# Shaping a minibinder for an FAD-binding protein

Target, an FAD-binding PCMH-type domain-containing protein from Candidatus Marsarchaeota group 2: MEVNFRKLFKLRGLFNSKHMRPASFSVFRPLSLKEAVGVLSENDDAKVLAGGQSLIPMMKLRVFSPPKLVSLQRVKEIQPSISDEGNYISINSLTTYEDIAHNSDVRQKLPALAKAAGEVADQQIRNRGTIGGNVCHGDSAANLGVTLLALGATLVIEGVRGERKAGIDGFHTGPFSVALEHDEVVKRFEVPYDNSSKQTFMKISKTATTWPMASVAVNISVSGSTVAKARIALGVAGPTVLRAHRAEAYLEGKSLSADVVAKAAELAVDGLNPPSDIHADSEYRAHLLKVLTRRSLESLEV

Starting binder, 77 residues: MTKEDRRALLSYLIRMYRLFMSKGESPFDALSFFRIVLHAAQKYMSVPWLMYVHSRLYHAVMNGLDVEEVIRELMEE

The predicted pose of the binder on its target:
């Protein structure tokens, strides 16, 4: 599809017009999921601040319809909560990084998730950032999105037709996009665990700027001394968080010897095209992802 | 896409950020709004650049950095 230069010039005029006033917006703060979903369903131009997807085209921001924003902060059903349900841990969407990092059940049964939440910069940020916001922003550097992909989380989603469940696999559909309908809200995450699971999260950042370079989350279940199931998730590896399917398939049925681990790490980055920016090029990020994959597998002590 | 188009988008983000802060909204809510704008901009601007801008702003919010200053840095790149 060709870029329409006339539309780009109109957008430039909207942003830089000397007669254009700052855009205004209104924020709805519903108290229930039914109310939140109802407002979204009744207003095609409404968008969720803390966990939604955007479908509003830029050209519709040309001052004809101010955006309607829906804050989930007061929705009763999704307030912070972490509970062990026996086969999985249930985590409500507004649960903060700090809550996750320090919850005893998460630390014991989902240590990769606790580590990933705890590696956010400082406590004040961790007390404000939520698991719902982290996952639904869809940034490939997001610690919780990568880790939940490795852990095989299930999302519980509310819409006008009621509740549905969706696996985390395939939830991130592209840049800035998630598999939610316009009028759907993520309620909670159900994160499975078992005693055979060995898991970790590792991230490399530039020390001086904490700039994200690469991240990996690994979740391996074992039967005796061999891998029964493998999930390897890669962050900062593409436009979305990714699974390393070829490495996962290669590991199943094998012991984690040095040469098996080295081959899995090579397969994890084979054909990968990570982003290039002023901090790192694609080739260097792929190298870091290979190193992190190897180190993560080595650290599991299987 | 020109440097002027990029600066126009970034200028809009600064104005909206100031509006959010003046209303007492959190930087996390401003970031959600930035995501909405950047998603809509995909029809008209470089997707790799929009993703880079989002990552810079996400990083700024997650590390408690000065969001306006980061946007100004992006304007000079």
């Amino acid at each position: 599809m060709e870029v329409n230069f006339r539309k780009l010039f109109k957008l430039r005029g909207l942003f830089n017009s000397k007669h254009m006033r700052p855009a205004s917006f209104s924020v709805f703060r519903p108290l229930s999921l039914k109310e939140a979903v109802g407002v979204l369903s009744e207003n095609d131009d409404a968008k969720v601040l803390a966990g939604g997807q955007s479908l509003i085209p830029m050209m519709k921001l040309r001052v004809f319809s101010p955006p309607k924003l829906v804050s989930l902060q007061r929705v009763k059903e999704i307030q912070p909560s972490i509970s062990d349900e026996g086969n999985y841990i249930s985590i409500n969407s507004l649960t903060t990084y700090e809550d996750i990092a320090h919850n005893s059940d998460v630390r014991q049964k989902l240590p990769a998730l606790a580590k990933a939440a705890g590696e956010v910069a400082d406590q004040q940020i961790r007390n404000r950032g939520t698991i719902g916001g982290n996952v639904c922003h869809g940034d490939s550097a997001a610690n919780l999105g990568v880790t939940l992909l490795a852990l095989g989380a299930t999302l519980v989603i509310e819409g006008v037709r009621g509740e549905r469940k969706a696996g985390i696999d395939g939830f991130h559909t592209g840049p800035f996009s998630v598999a939610l309908e316009h009028d759907e809200v993520v309620k909670r995450f159900e994160v499975p665990y078992d005693n055979s699971s060995k898991q970790t999260f590792m991230k490399i950042s530039k020390t001086a700027t904490t700039w994200p370079m690469a991240s990996v989350a690994v979740n391996i279940s074992v039967s005796g001394s061999t891998v029964a199931k493998a999930r390897i998730a890669l962050g900062v590896a593409g436009p979305t968080v990714l699974r390393a399917h070829r490495a996962e398939a290669y590991l199943e049925g094998k012991s984690l010897s040095a040469d098996v681990v080295a081959k899995a790490a090579e397969l994890a980055v084979d054909g990968l095209n990570p982003p290039s920016d002023i901090h790192a090029d694609s080739e260097y990020r792929a190298h870091l992802l290979k190193v992190l994959t190897r180190r993560s597998l080595e650290s599991l002590e299987v | 896409m020109t440097k002027e188009d990029r600066r126009a988008l970034l200028s809009y983000l600064i104005r909206m950020y100031r509006l959010f802060m003046s209303k007492g909204e959190s930087p996390f809510d401003a970031l959600s709004f930035f995501r909405i704008v950047l998603h809509a901009a995909q029809k008209y601007m470089s997707v790799p650049w929009l993703m880079y801008v989002h990552s810079r702003l996400y990083h700024a919010v997650m590390n408690g950095l000065d969001v306006e200053e980061v946007i100004r840095e992006l304007m000079e790149e």

The binder's first helix lies against target F15 and F25, the second crosses target L49, H137 and F176, and the third reaches target D139 and W211. All structures and binding outcomes here are model predictions, not laboratory measurements.

Mutations are always in the binder. Each variant is built on and compared with the reference, the best design so far, which changes only where stated.

## Along the first and second helices

Problem: What does R35Q+Q42L do in helix 2?

Solution: Computed binding goes down. Q35 keeps arginine's hydrogen bond to the target H137 backbone but loses the one to the target F176 backbone. L42 rests against target F176 as glutamine did. The shorter Q35 may be unable to bridge both sites, though either mutation could be responsible.

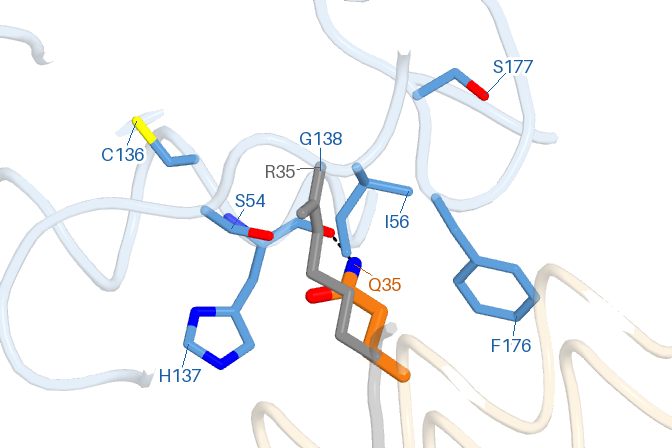
R35Q near target H137 and F176, with the old side chain gray, the new one orange and target residues blue. Throughout, dashed lines are the polar contacts of just the one model drawn; the text counts only contacts that most of the models share.

Problem: How does L9E+F33M fare?

Solution: It ranks far lower. In the reference, binder L9 lies against target F15, while binder F33 only grazes target P67. The variant cannot be placed reliably, so its contacts are unknown. A charge beside an aromatic ring is one possible cost.

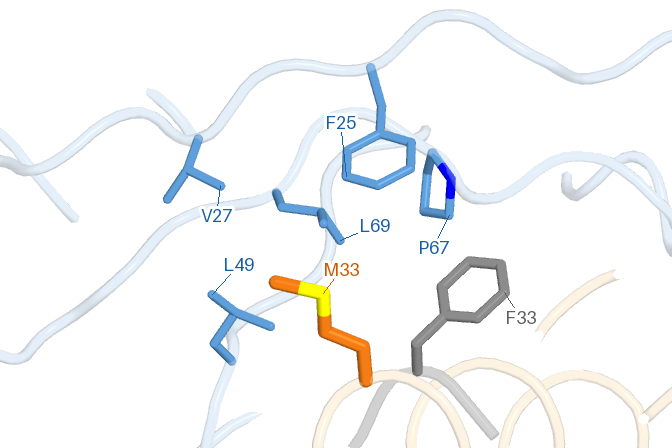
F33M near target F25, L49 and P67.

Problem: What follows from D5E+A8E in helix 1?

Solution: Computed binding is essentially unchanged. Binder position 5 remains marginal, brushing target F5 instead of L8 and R12. The longer E8 settles against target F15, which alanine hardly reached, without evident benefit.

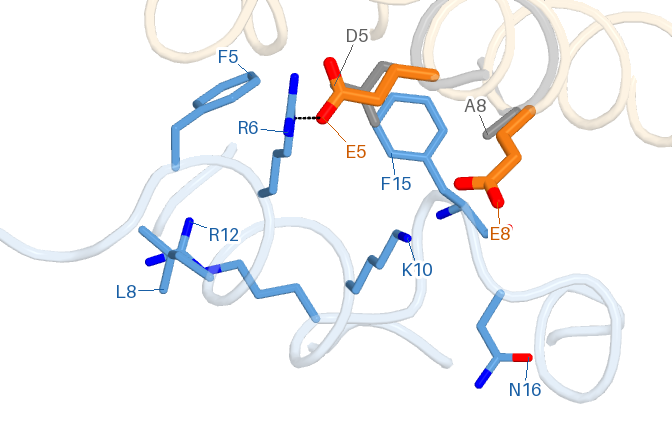
D5E+A8E near target F5, R12 and F15.

## Around target Y97 and F176

Problem: What is the effect of V61W+M62E in helix 3?

Solution: The variant ranks higher and becomes the reference. Valine scarcely reached target I125, whereas W61 covers target I125 and G129, plausibly filling empty space. E62 keeps methionine's contact with target Y97, adds a hydrogen bond to it and meets target V120. Either mutation may supply the gain.

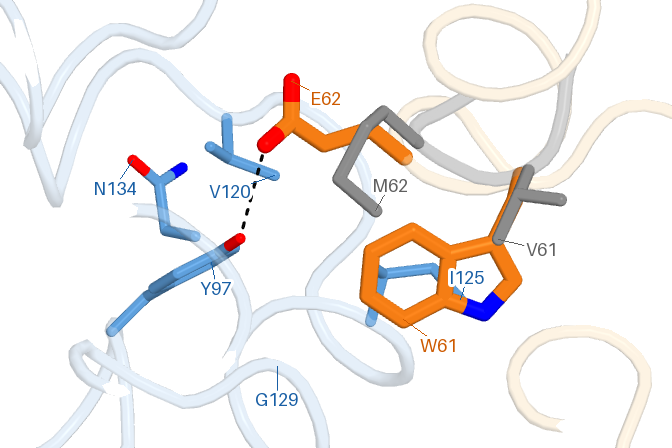
V61W+M62E with target Y97, V120, I125 and G129.

Problem: How does H39R+Y58F compare?

Solution: It ranks about level. In helix 2, R39 leaves target L55 but hydrogen-bonds to the target F176 backbone. In helix 3, F58 lacks the hydroxyl that bonded to target Y97 and N134, although binder E62 picks up the latter. Gains and losses may cancel.

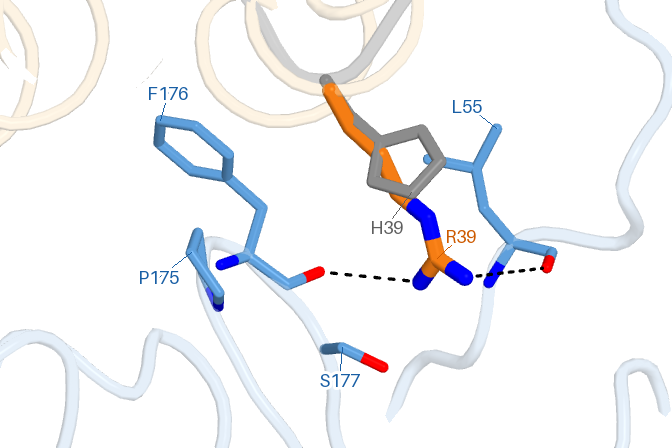
H39R beside target L55 and F176.

## From target F25 across to H137

Problem: What happens with L19A+A41L, in helices 1 and 2?

Solution: Computed binding holds steady. The small A19 retains target P22 but loses target F25. L41 reaches target F15 and F64, where alanine had no lasting contact, perhaps offsetting that loss.

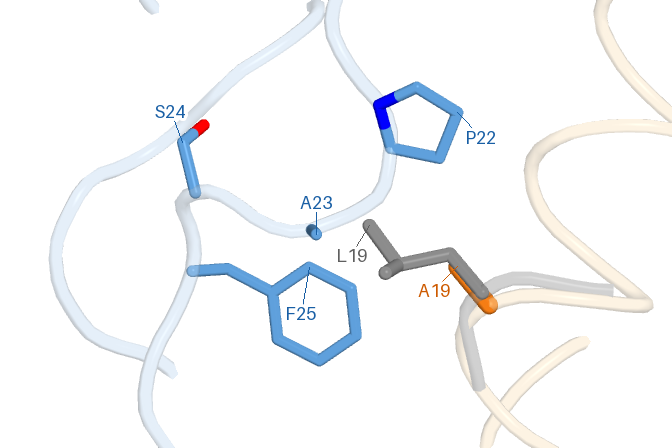
L19A beside target P22 and F25.

Problem: Where does H39L+W61F rank?

Solution: Far lower, and without a dependable bound structure to explain why. Binder H39 had contacted target L55 and F176, and binder W61 target I125 and G129. Lost polarity at 39 or the smaller ring at 61 could matter.

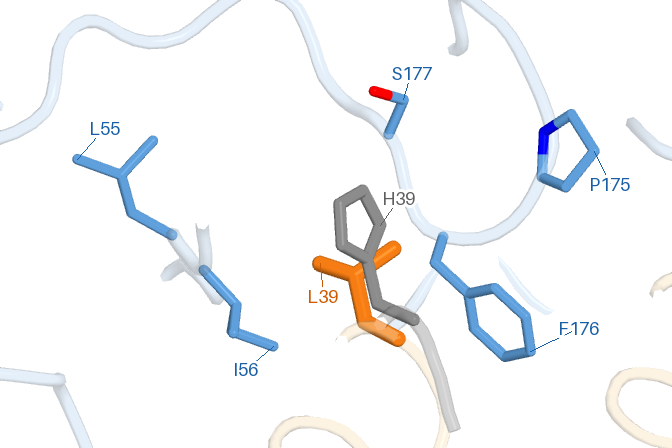
H39L near target L55, F176 and S177.

Problem: What does L19A+E25L do?

Solution: It outperforms the reference in silico and replaces it. In the loop after helix 1, binder position 25 trades a salt bridge with target R29 for nonpolar contacts with target V27 and L49. A19 here retains both target P22 and F25. Since L19A brought no gain alongside A41L, leucine's fit to this hydrophobic patch is the likelier cause, though it is not tested alone.

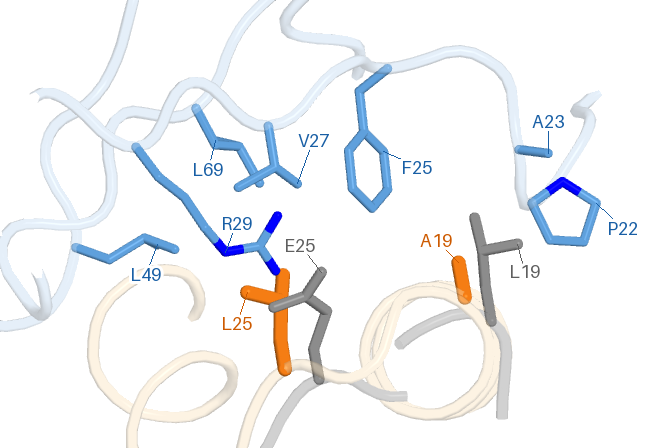
L19A+E25L with target P22, F25, V27, R29 and L49.

Problem: How does H39R+Y58F fare on this reference?

Solution: Computed binding goes up, and both mutations are carried forward. R39 keeps target F176 while releasing target L55 and S177. F58 preserves contacts with target H137, D139 and A142 but loses the hydrogen bond to target N134. These contacts do not explain the gain. However, binder Y58 had already lost its bond to target Y97, so removing the hydroxyl may cost less than before.

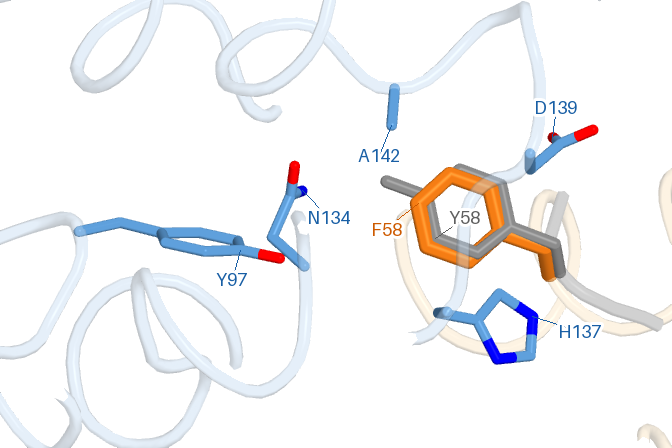
Y58F among target Y97, N134, H137, D139 and A142.

Problem: What comes of L25W+F28N?

Solution: The variant is expected to be a much weaker binder. In helix 2, F28 sat against target A50, G133 and H137, a surface that the small, polar N28 only skims. W25 keeps target V27 and L49 and adds target L69, but binder F20 loses that residue and binder K23 loses target F25. Both lost aromatic packing and crowding by tryptophan are plausible.

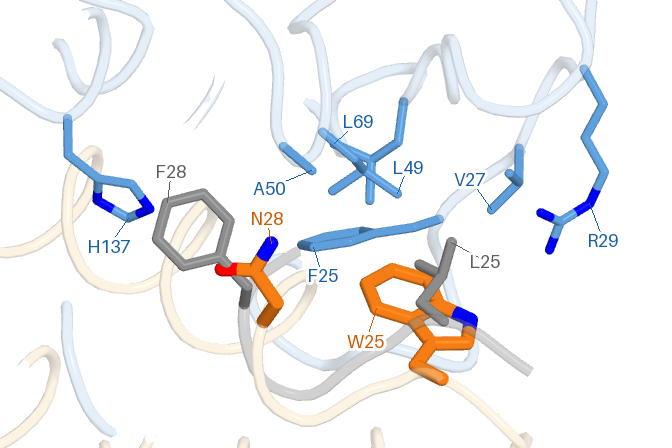
L25W+F28N with target V27, L49, A50, L69 and H137.

## The target's F176 and W211 loops, and the helix 1 edge

Problem: How does R35K+Y52R compare?

Solution: It underperforms in silico. K35 keeps the charge but bonds to the backbone of target C136 and H137 rather than H137 and F176. R52 largely gives up tyrosine's packing with target W211 and D277. Both replacements of binder R35 lose the same bond, suggesting that it matters, though neither is tested alone.

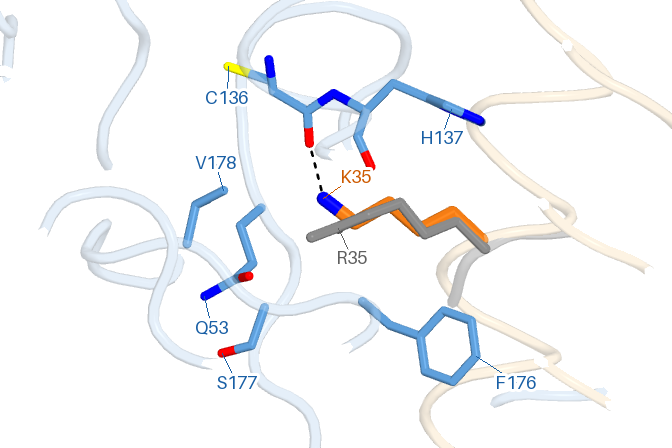
R35K near target C136, H137 and F176.

Problem: What does K23F+M51L change?

Solution: Computed binding goes down sharply. In helix 1, F23 still touches target F25 but cannot make lysine's hydrogen bonds to the backbone of target A23 and F25. In helix 3, L51 keeps methionine's partners, target P175, F176 and P239. The lost bonds are the more visible cost, although branched leucine may also fit less well.

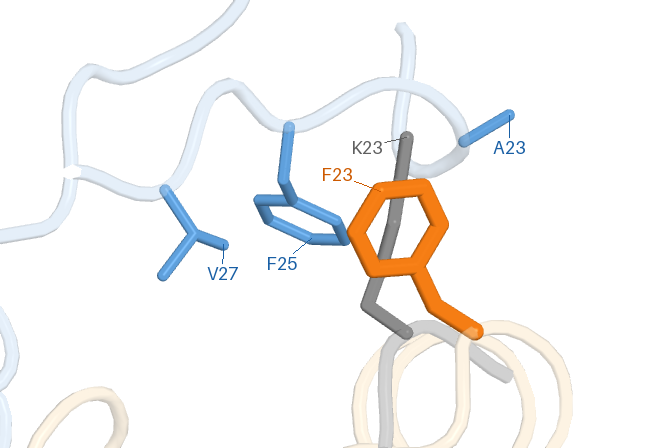
K23F beside target A23, F25 and V27.

Problem: What is the outcome of L38A+M51Q?

Solution: This variant ranks far lower. A38 still touches target F176, and Q51 retains methionine's partners while adding a hydrogen bond to the target P239 backbone. The contacts alone do not explain the drop. A smaller side chain and a more polar one probably cover this nonpolar patch less well.

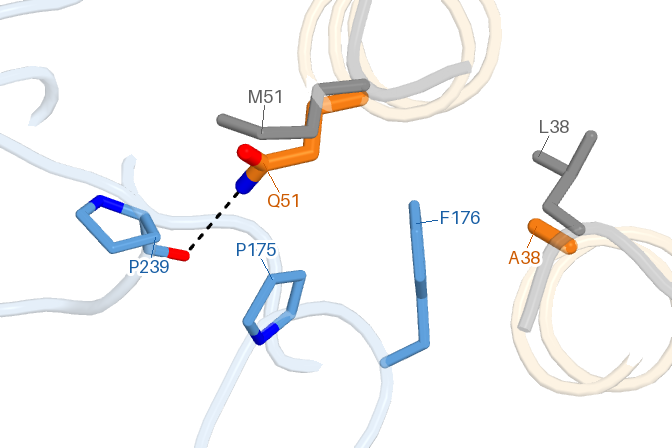
L38A+M51Q against target P175, F176 and P239.

Problem: How does D5L+H59I fare?

Solution: It is expected to be a weaker binder. L5 exchanges a salt bridge with target R12 for packing against target L11, R12 and F15. In helix 3, I59 keeps target W211 and P212 but loses histidine's hydrogen bonds to target T209 and T210. The polar losses may outweigh the added nonpolar contact.

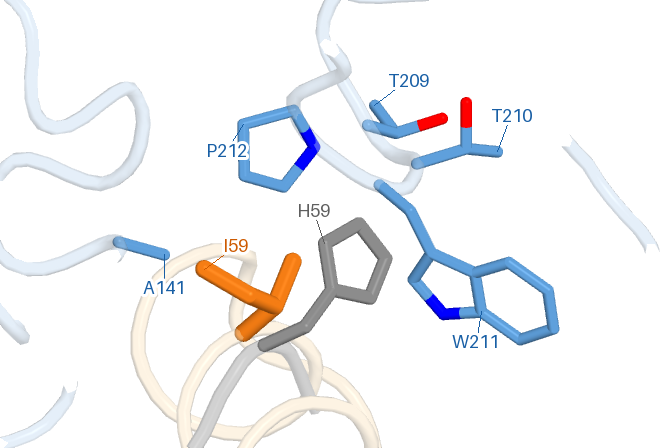
H59I beside target T209, T210, W211 and P212.

## The whole interface

The best design carries L19A+E25L+H39R+Y58F+V61W+M62E. It ranks far higher than the start, with a confidently predicted interface.

Its sequence: MTKEDRRALLSYLIRMYRAFMSKGLSPFDALSFFRIVLRAAQKYMSVPWLMYVHSRLFHAWENGLDVEEVIRELMEE

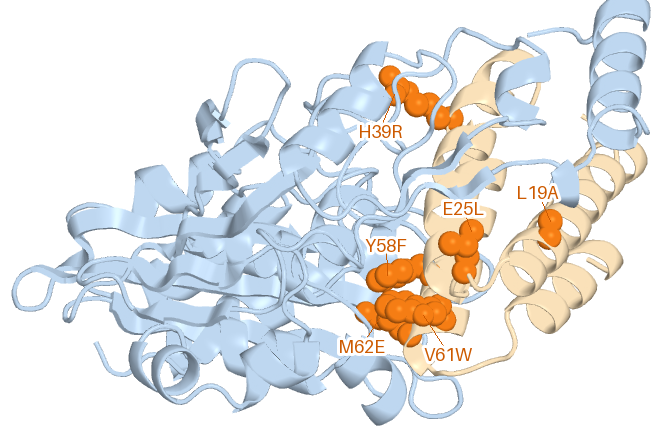
The final complex, with the target pale blue, the binder pale orange and side chains that differ from the start as orange spheres.

Because mutations come in pairs, preferences at single positions are inferences. On the target's nonpolar surfaces, the predictions favor fitted hydrophobic side chains: binder L25 on target V27 and L49, binder F28 on target A50 and H137, binder L38 and M51 around target F176, and binder W61 on target I125, accompanied by binder E62. Binder R39 and F58 are favored together only once L19A+E25L is present.

Where the target offers backbone groups, the predictions favor hydrogen-bonding side chains: binder K23 at target A23 and F25, binder R35 between target H137 and F176, and binder H59 at target T209 and T210. They argue against trading these bonds for hydrophobic bulk, and against making the packing residues at binder positions 9, 28, 38 and 51 smaller or more polar.